# Edits to a minibinder against an H-type lectin domain-containing protein

The target is an H-type lectin domain-containing protein from Rhodobacterales.

Target sequence: MKKLRNHLIGVDQGEVAIVSDYDDGGEMWTGTGQRERRRHVRFAEAFRTAPAVQCTVAMWDVADGTNQRGDVAAESVTGEGFELVFRTWSDTRIARLRVRWMAIGELAHADDWSV

Starting binder sequence: SEEEERRDRFLAEVARLEQMLENGEGDPVDIARQALEIYRKYAGDPFGALVANMVVDLKQRIIAAIEDEDQLRQAVEIYLTQVEENQRRNQ

Predicted structure:
């Protein structure tokens, strides 16, 4: 169930180049097995409570010889930010990946802080 | 193949909406509604994961372009509708 209140609703958005492993020979491009990359995302303004966060793949650059495997998630979501997490596994090889995120929620009031 | 032709039509339909957004053509809320209809049309195809990702991404870009509060509310509601429909489809 989704509800919109009559308070101020904020939408924050951003983009993260979470994998750039081709040029550096990083593990997403050269490694195997379970692999994880995390980036902390801080919201421009604090939400009153943890907002709803959706992540999408904005661009991917992957090798052509194996199954493409990936999991993008927002974890540890608070009013101040979240952890953007990318996971891959097995013999998947990822050269570059950009993730676009959007957070929607009620903003913290100035009264909440000043009182 | 038939599947490739449907995928190409989907990509062309998204590209048309992307062009409208970039050119500032039309009401961004109407573009978001058309994007939801594209999702509904193609989400059941074998390439449905691509459909879900691309249409959600397009709606995020539409929302980023909106400054008017009433338009923003409508576009956010359309966006959340697709997220909910996609979650049900993937249960």
């Amino acid at each position: 169930m989704k509800k919109l209140r009559n308070h101020l609703i904020g939408v924050d958005q951003g983009e993260v180049a979470i994998v750039s492993d081709y040029d550096d020979g990083g593990e997403m491009w050269t490694g195997t097995g379970q692999r994880e990359r995390r980036r902390h995302v801080r919201f421009a303004e604090a939400f009153r409570t943890a907002p709803a966060v959706q992540c999408t793949v904005a661009m991917w650059d992957v090798a052509d010889g194996t199954n493409q495997r990936g999991d993008v998630a927002a974890e540890s979501v608070t009013g101040e930010g979240f952890e953007l997490v990318f996971r891959t596994w097995s013999d998947t090889r990822i050269a570059r990946l950009r993730v676009r995120w959007m957070a929607i929620g009620e903003l913290a009031h100035a009264d909440d802080w000043s009182v | 193949s038939e599947e490739e032709e449907r995928r190409d039509r989907f990509l062309a339909e998204v590209a048309r909406l992307e062009q409208m957004l970039e050119n500032g053509e039309g009401d961004p809320v109407d573009i978001a509604r058309q994007a939801l209809e594209i999702y509904r049309k193609y989400a059941g195809d074998p390439f449905g994961a691509l459909v879900a990702n691309m249409v959600v991404d397009l709606k995020q870009r539409i929302i980023a372009a909106i400054e008017d509060e009433d338009q923003l509310r409508q576009a956010v509601e359309i966006y959340l509708t697709q997220v909910e429909e996609n979650q049900r489809r993937n249960q």

All structures and effects on binding described here are computed from predicted interfaces, and none is measured.

1. With Asp57→Tyr and Ile63→Arg in the binder's third helix, predicted binding comes out weaker than for the starting design. Asp57 normally hydrogen-bonds to target Thr56 and forms a salt bridge with target Arg100, while Ile63 rests against target Met102. The mutant cannot be placed reliably on the target. Losing the charge pair or putting a charge on a hydrophobic contact could each be responsible, and neither edit is kept.

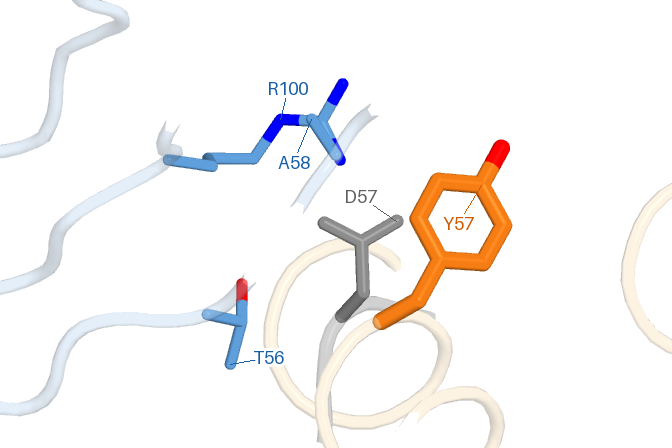
Asp57→Tyr, overlaid on the earlier pose, with the old side chain in gray, the new one in orange, and target Thr56, Ala58 and Arg100 in blue. In every panel, a dashed line is a polar contact in that particular model; the discussion ignores those that don't recur across predictions.

2. Asp45→Glu and Gln60→Met together yield a tighter binder in the prediction. Position 45 lies in a loop and makes no lasting target contact with either residue. On helix 3, Gln60 hydrogen-bonds to target Thr56 and touches Met102. Methionine gives up that bond, keeps the backbone hydrogen bond to target Gln13, and lies against target Gln54, Thr56, Arg100, Trp101 and Met102, although binder Tyr79 loses contact with Gln54. This broader packing across the strands is the likelier source of the gain, but the edits are not tested separately. Both are carried forward.

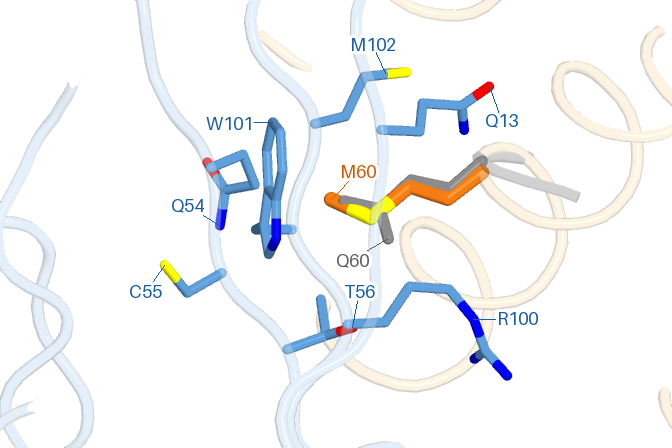
Gln60→Met among target Gln13, Gln54, Thr56, Arg100, Trp101 and Met102.

3. Applied to this binder, Asn53→Gln is predicted to be highly detrimental to binding. Asn53, on helix 3, only grazes target Thr56 and Val57, yet the mutant has no dependable binding mode. There may be no room for an extra methylene, though such light contacts hardly explain so large a loss. Asn53 stays.

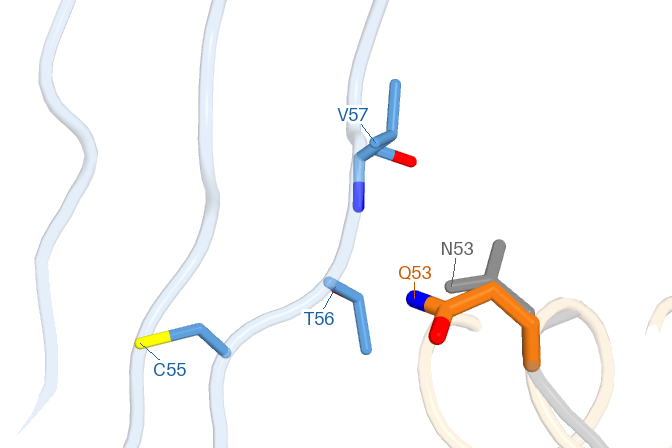
Asn53→Gln, overlaid on the earlier pose, beside target Cys55, Thr56 and Val57.

4. The binder bearing Met60→Asn is expected to engage the target far less tightly than the best design so far. Its position on the target becomes uncertain. A short, polar asparagine presumably cannot span the surface that methionine covers between target Thr56 and Met102, so Met60 is retained.

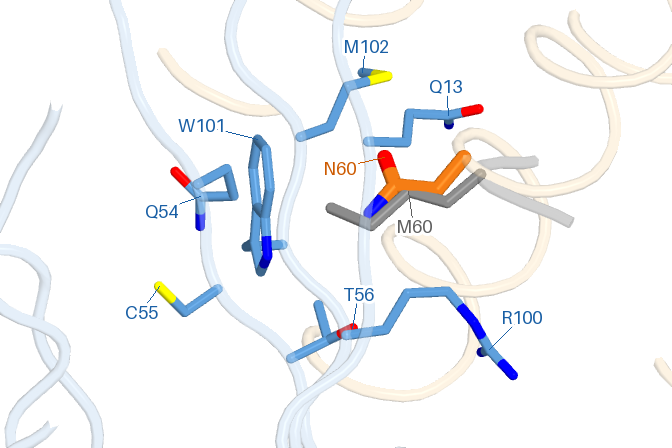
Met60→Asn with target Gln13, Gln54, Thr56, Arg100, Trp101 and Met102.

5. With Ile63→Ser and Tyr79→Arg, modelled binding comes out much weaker than for the best design so far. Binder Ile63 and Tyr79, the latter on helix 4, both lean on target Met102, and Tyr79 also covers target Ile104. The mutant gives no convincing complex. A small hydroxyl side chain and a cation both seem poor partners for this hydrophobic patch, but their effects cannot be separated here. Both are dropped.

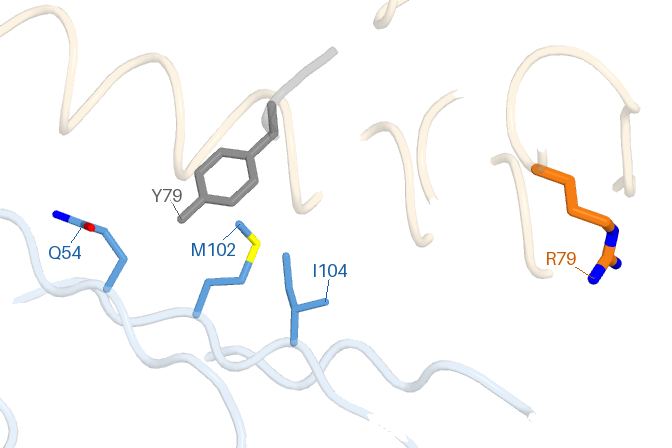
Tyr79→Arg, overlaid on the earlier pose, near target Gln54, Met102 and Ile104.

6. Ile63→Asn on its own yields a far looser binder in the prediction. Asparagine is not much smaller than isoleucine, which suggests that the contact with target Met102 depends on nonpolar character. The modelled complex is too uncertain to show what the amide does instead, and Ile63 stays.

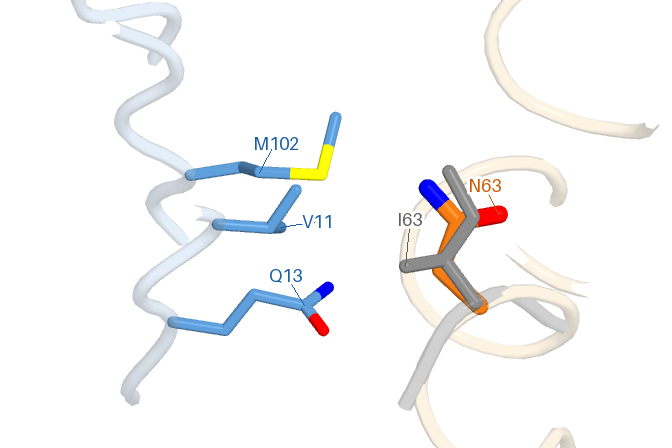
Ile63→Asn, overlaid on the earlier pose, near target Val11, Gln13 and Met102.

7. Applied to this binder, Tyr79→Phe is predicted to be strongly detrimental. The edit removes only a hydroxyl and preserves the ring of a residue that meets target Met102 and Ile104, yet the mutant finds no well-defined placement. Tyr79 shows no hydrogen bond to the target, so the contacts do not explain the loss. The edit is set aside.

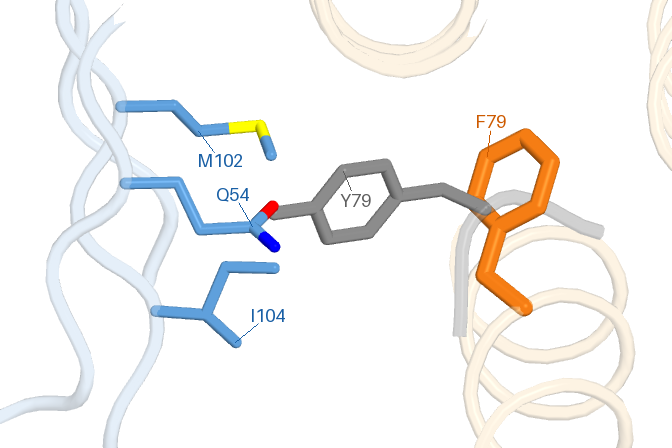
Tyr79→Phe beside target Gln54, Met102 and Ile104.

8. The binder bearing Ile63→Phe is computed to engage the target less tightly than the best design so far. The loss is milder than with asparagine, but again the docking is unreliable. Hydrophobicity alone seems insufficient next to target Met102, where a rigid ring may fit less well than a compact branched chain. Isoleucine is kept.

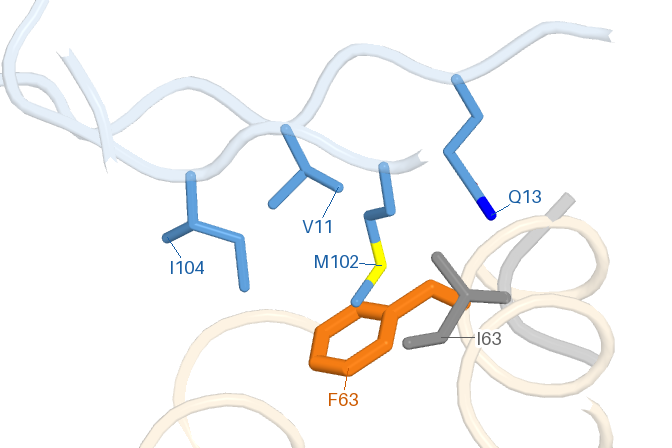
Ile63→Phe with target Val11, Gln13, Met102 and Ile104.

9. With Tyr79→Glu, predicted binding comes out about equal to that of the best design so far. Glutamate still touches target Met102 and adds a hydrogen bond to target Gln54, but it no longer reaches Ile104, and binder Val56 loses its contact with Gln54. The new polar interaction plausibly offsets the lost packing, so a ring does not appear essential here. With nothing gained, Tyr79 stays.

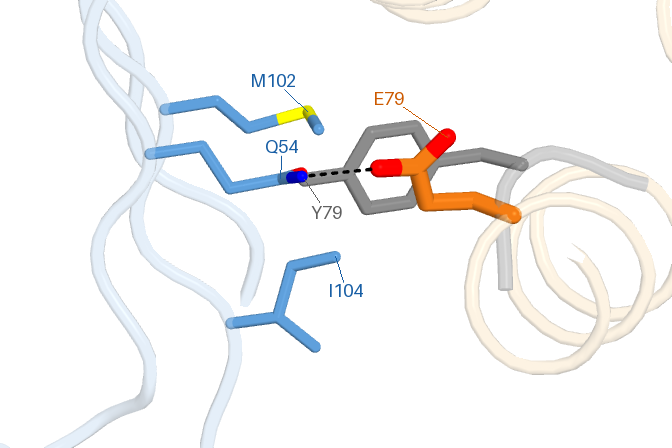
Tyr79→Glu beside target Gln54, Met102 and Ile104.

10. Ile63→Val and Tyr79→Arg, applied together, are predicted to yield a much looser binder. Valine trims a carbon from the side chain facing target Met102, and arginine replaces the ring over Met102 and Ile104. No trustworthy complex emerges. Both mutants containing Arg79 fare badly, which casts suspicion on it, but both also alter the sensitive position 63. Neither edit is kept.

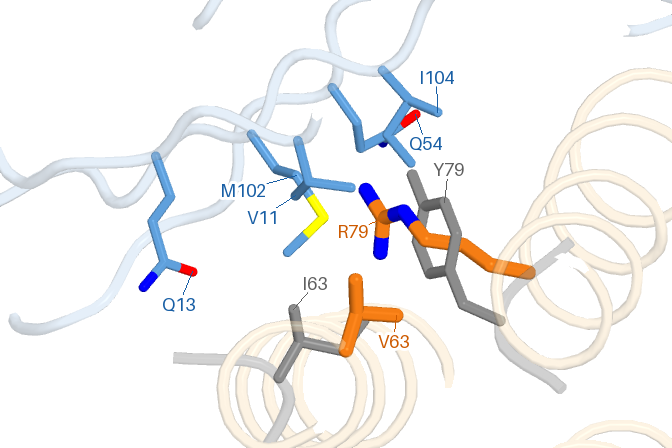
Tyr79→Arg and Ile63→Val with target Val11, Gln13, Gln54, Met102 and Ile104.

11. Applied to this binder, Asn53→Leu and Ile63→Gln are predicted to be very detrimental. The first removes an amide lying close to target Thr56 and Val57, and the second brings one up against target Met102. The mutant's contacts cannot be read with confidence. Single edits at each position have already done harm, so either could account for the loss, and both are discarded.

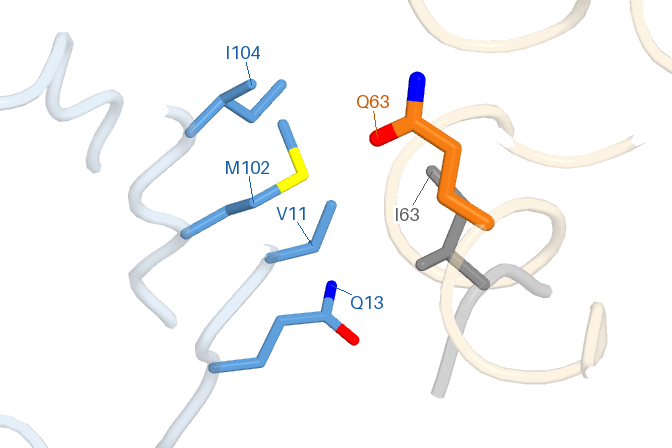
Ile63→Gln near target Val11, Gln13, Met102 and Ile104.

12. The binder bearing Val14→Leu is expected to engage the target more tightly than the best design so far. Position 14 is on helix 1, and neither residue makes a persistent contact with the target, so the interface offers no explanation. Leucine favors helices more than valine does and might steady the binder's own fold. Leu14 is carried forward.

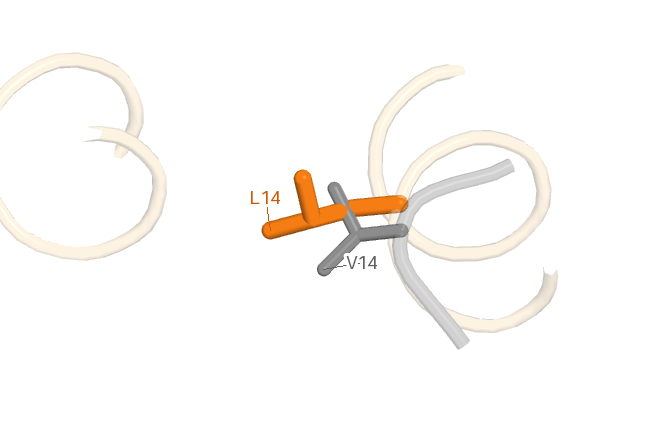
Val14→Leu, with no target residue near enough to be drawn.

13. With Tyr79→Phe, now in the Leu14 background, computed binding comes out about equal to that of the best design so far. Phenylalanine keeps the contacts with target Met102 and Ile104 and adds Gln54. Binder Val76 also meets target Ile104, and binder Val83 meets target Gln54, without net benefit. The same edit is very costly in mutant 7, so its effect either depends on the background or reflects variability in the predictions. Tyr79 is retained.

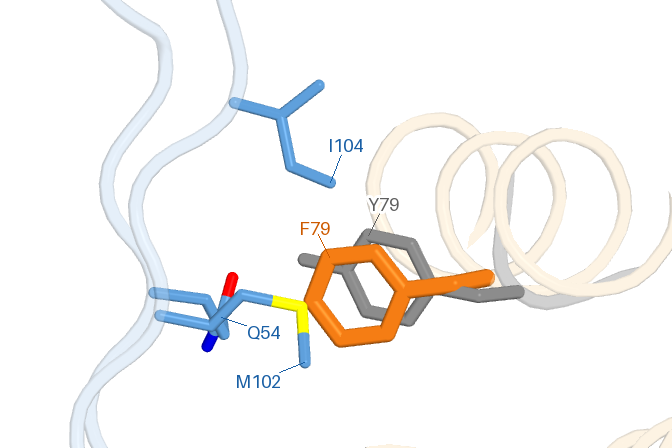
Tyr79→Phe with target Gln54, Met102 and Ile104.

14. Lys59→Met, applied to this binder, yields tighter predicted binding. Although it neighbors Met60 on helix 3, position 59 has no consistent contact with the target before or after the edit. An uncharged side chain may pack better within the binder and support that helix, but the interface contacts cannot confirm this. Met59 is carried forward.

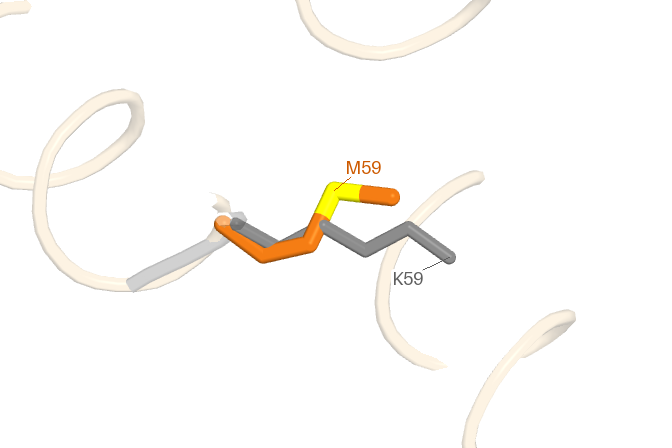
Lys59→Met, with no target residue near enough to be drawn.

15. Applied to this binder, Asp57→Arg is predicted to be detrimental to binding. The hydrogen bond from position 57 to target Thr56 and the salt bridge to target Arg100 both disappear. Arginine still touches Thr56 and bonds to the backbone of target Ala58, while binder Asn53 gains hydrogen bonding to Thr56. Binder Arg61 loses its like-charge contact with target Arg100, and binder Ala64 loses its backbone bond to target Gln13. The new bonds apparently do not repay the loss of an acid facing Arg100, a reading that also fits mutant 1. Asp57 stays.

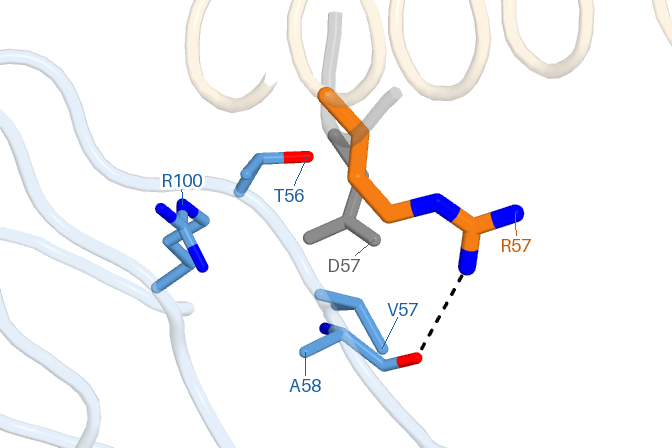
Asp57→Arg with target Thr56, Val57, Ala58 and Arg100.

16. The binder bearing Val56→Leu is predicted to engage the target far more tightly than the best design so far. From helix 3, leucine meets the same target residues as valine, Gln54 and Thr56. Around it, binder Asn53 now settles against Thr56 and binder Val83 against Gln54. The longer side chain probably fills the space better and helps both helices seat on the strand. Leu56 is carried forward.

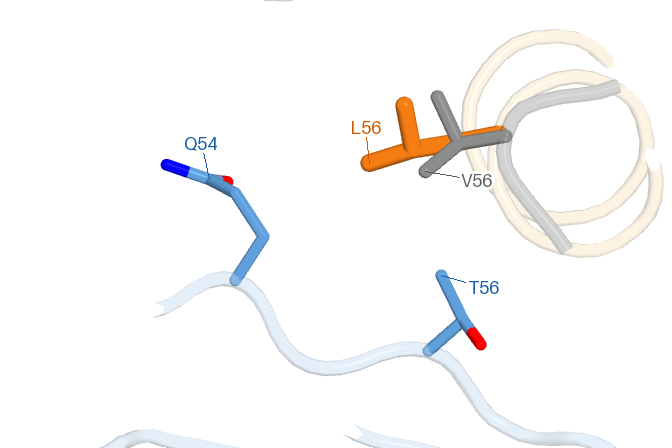
Val56→Leu beside target Gln54 and Thr56.

17. With Val83→Phe, on helix 4, modelled binding comes out weaker than for the best design so far. Phenylalanine touches target Gln54 as valine does, but binder Leu56 loses its contact with Gln54 and binder Asn53 loses its packing against target Thr56. The bulky ring seems to disturb the seating of the neighboring helix, and Val83 is kept.

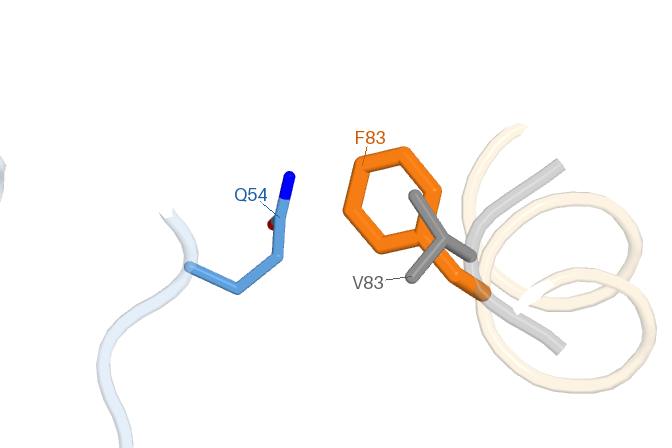
Val83→Phe beside target Gln54.

The best design overall is mutant 16, which carries Val14→Leu, Asp45→Glu, Val56→Leu, Lys59→Met and Gln60→Met. It is predicted to bind far better than the starting design, and its interface is modelled with confidence.

Final binder sequence: SEEEERRDRFLAELARLEQMLENGEGDPVDIARQALEIYRKYAGEPFGALVANMVLDLMMRIIAAIEDEDQLRQAVEIYLTQVEENQRRNQ

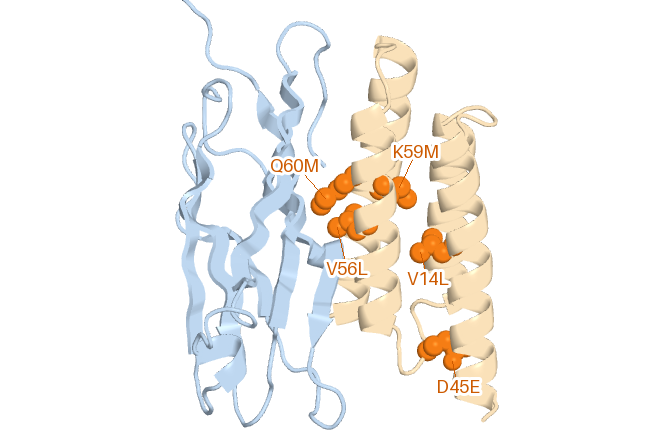
The final complex, with the target in pale blue, the binder in pale orange, and the side chains that differ from the start as orange spheres.

For this target, the predictions favor a helix that lays nonpolar, non-aromatic side chains across the strands. Binder helix 3 supplies Leu56 against target Gln54 and Thr56, Met60 reaching from those residues to Arg100, Trp101 and Met102, and Ile63 against Met102. Polar contacts frame this packing. An acid at binder position 57 pairs with target Arg100 and bonds to Thr56, binder Asn53 bonds to the backbone of target Val57, and the binder backbone at 60 and 64 bonds to target Gln13. At one end, binder Leu50 rests on target Trp60.

On helix 4, the predictions favor keeping Tyr79 over target Gln54, Met102 and Ile104, although glutamate and phenylalanine each match it in one background, and they prefer valine to a bulky ring at 83. Leu14 and Met59 help without steady contact with the target. The changes to avoid in the binder are a short polar residue at 60, polar or aromatic residues at 63, charge reversal at 57, a longer amide at 53 and, less certainly, arginine at 79.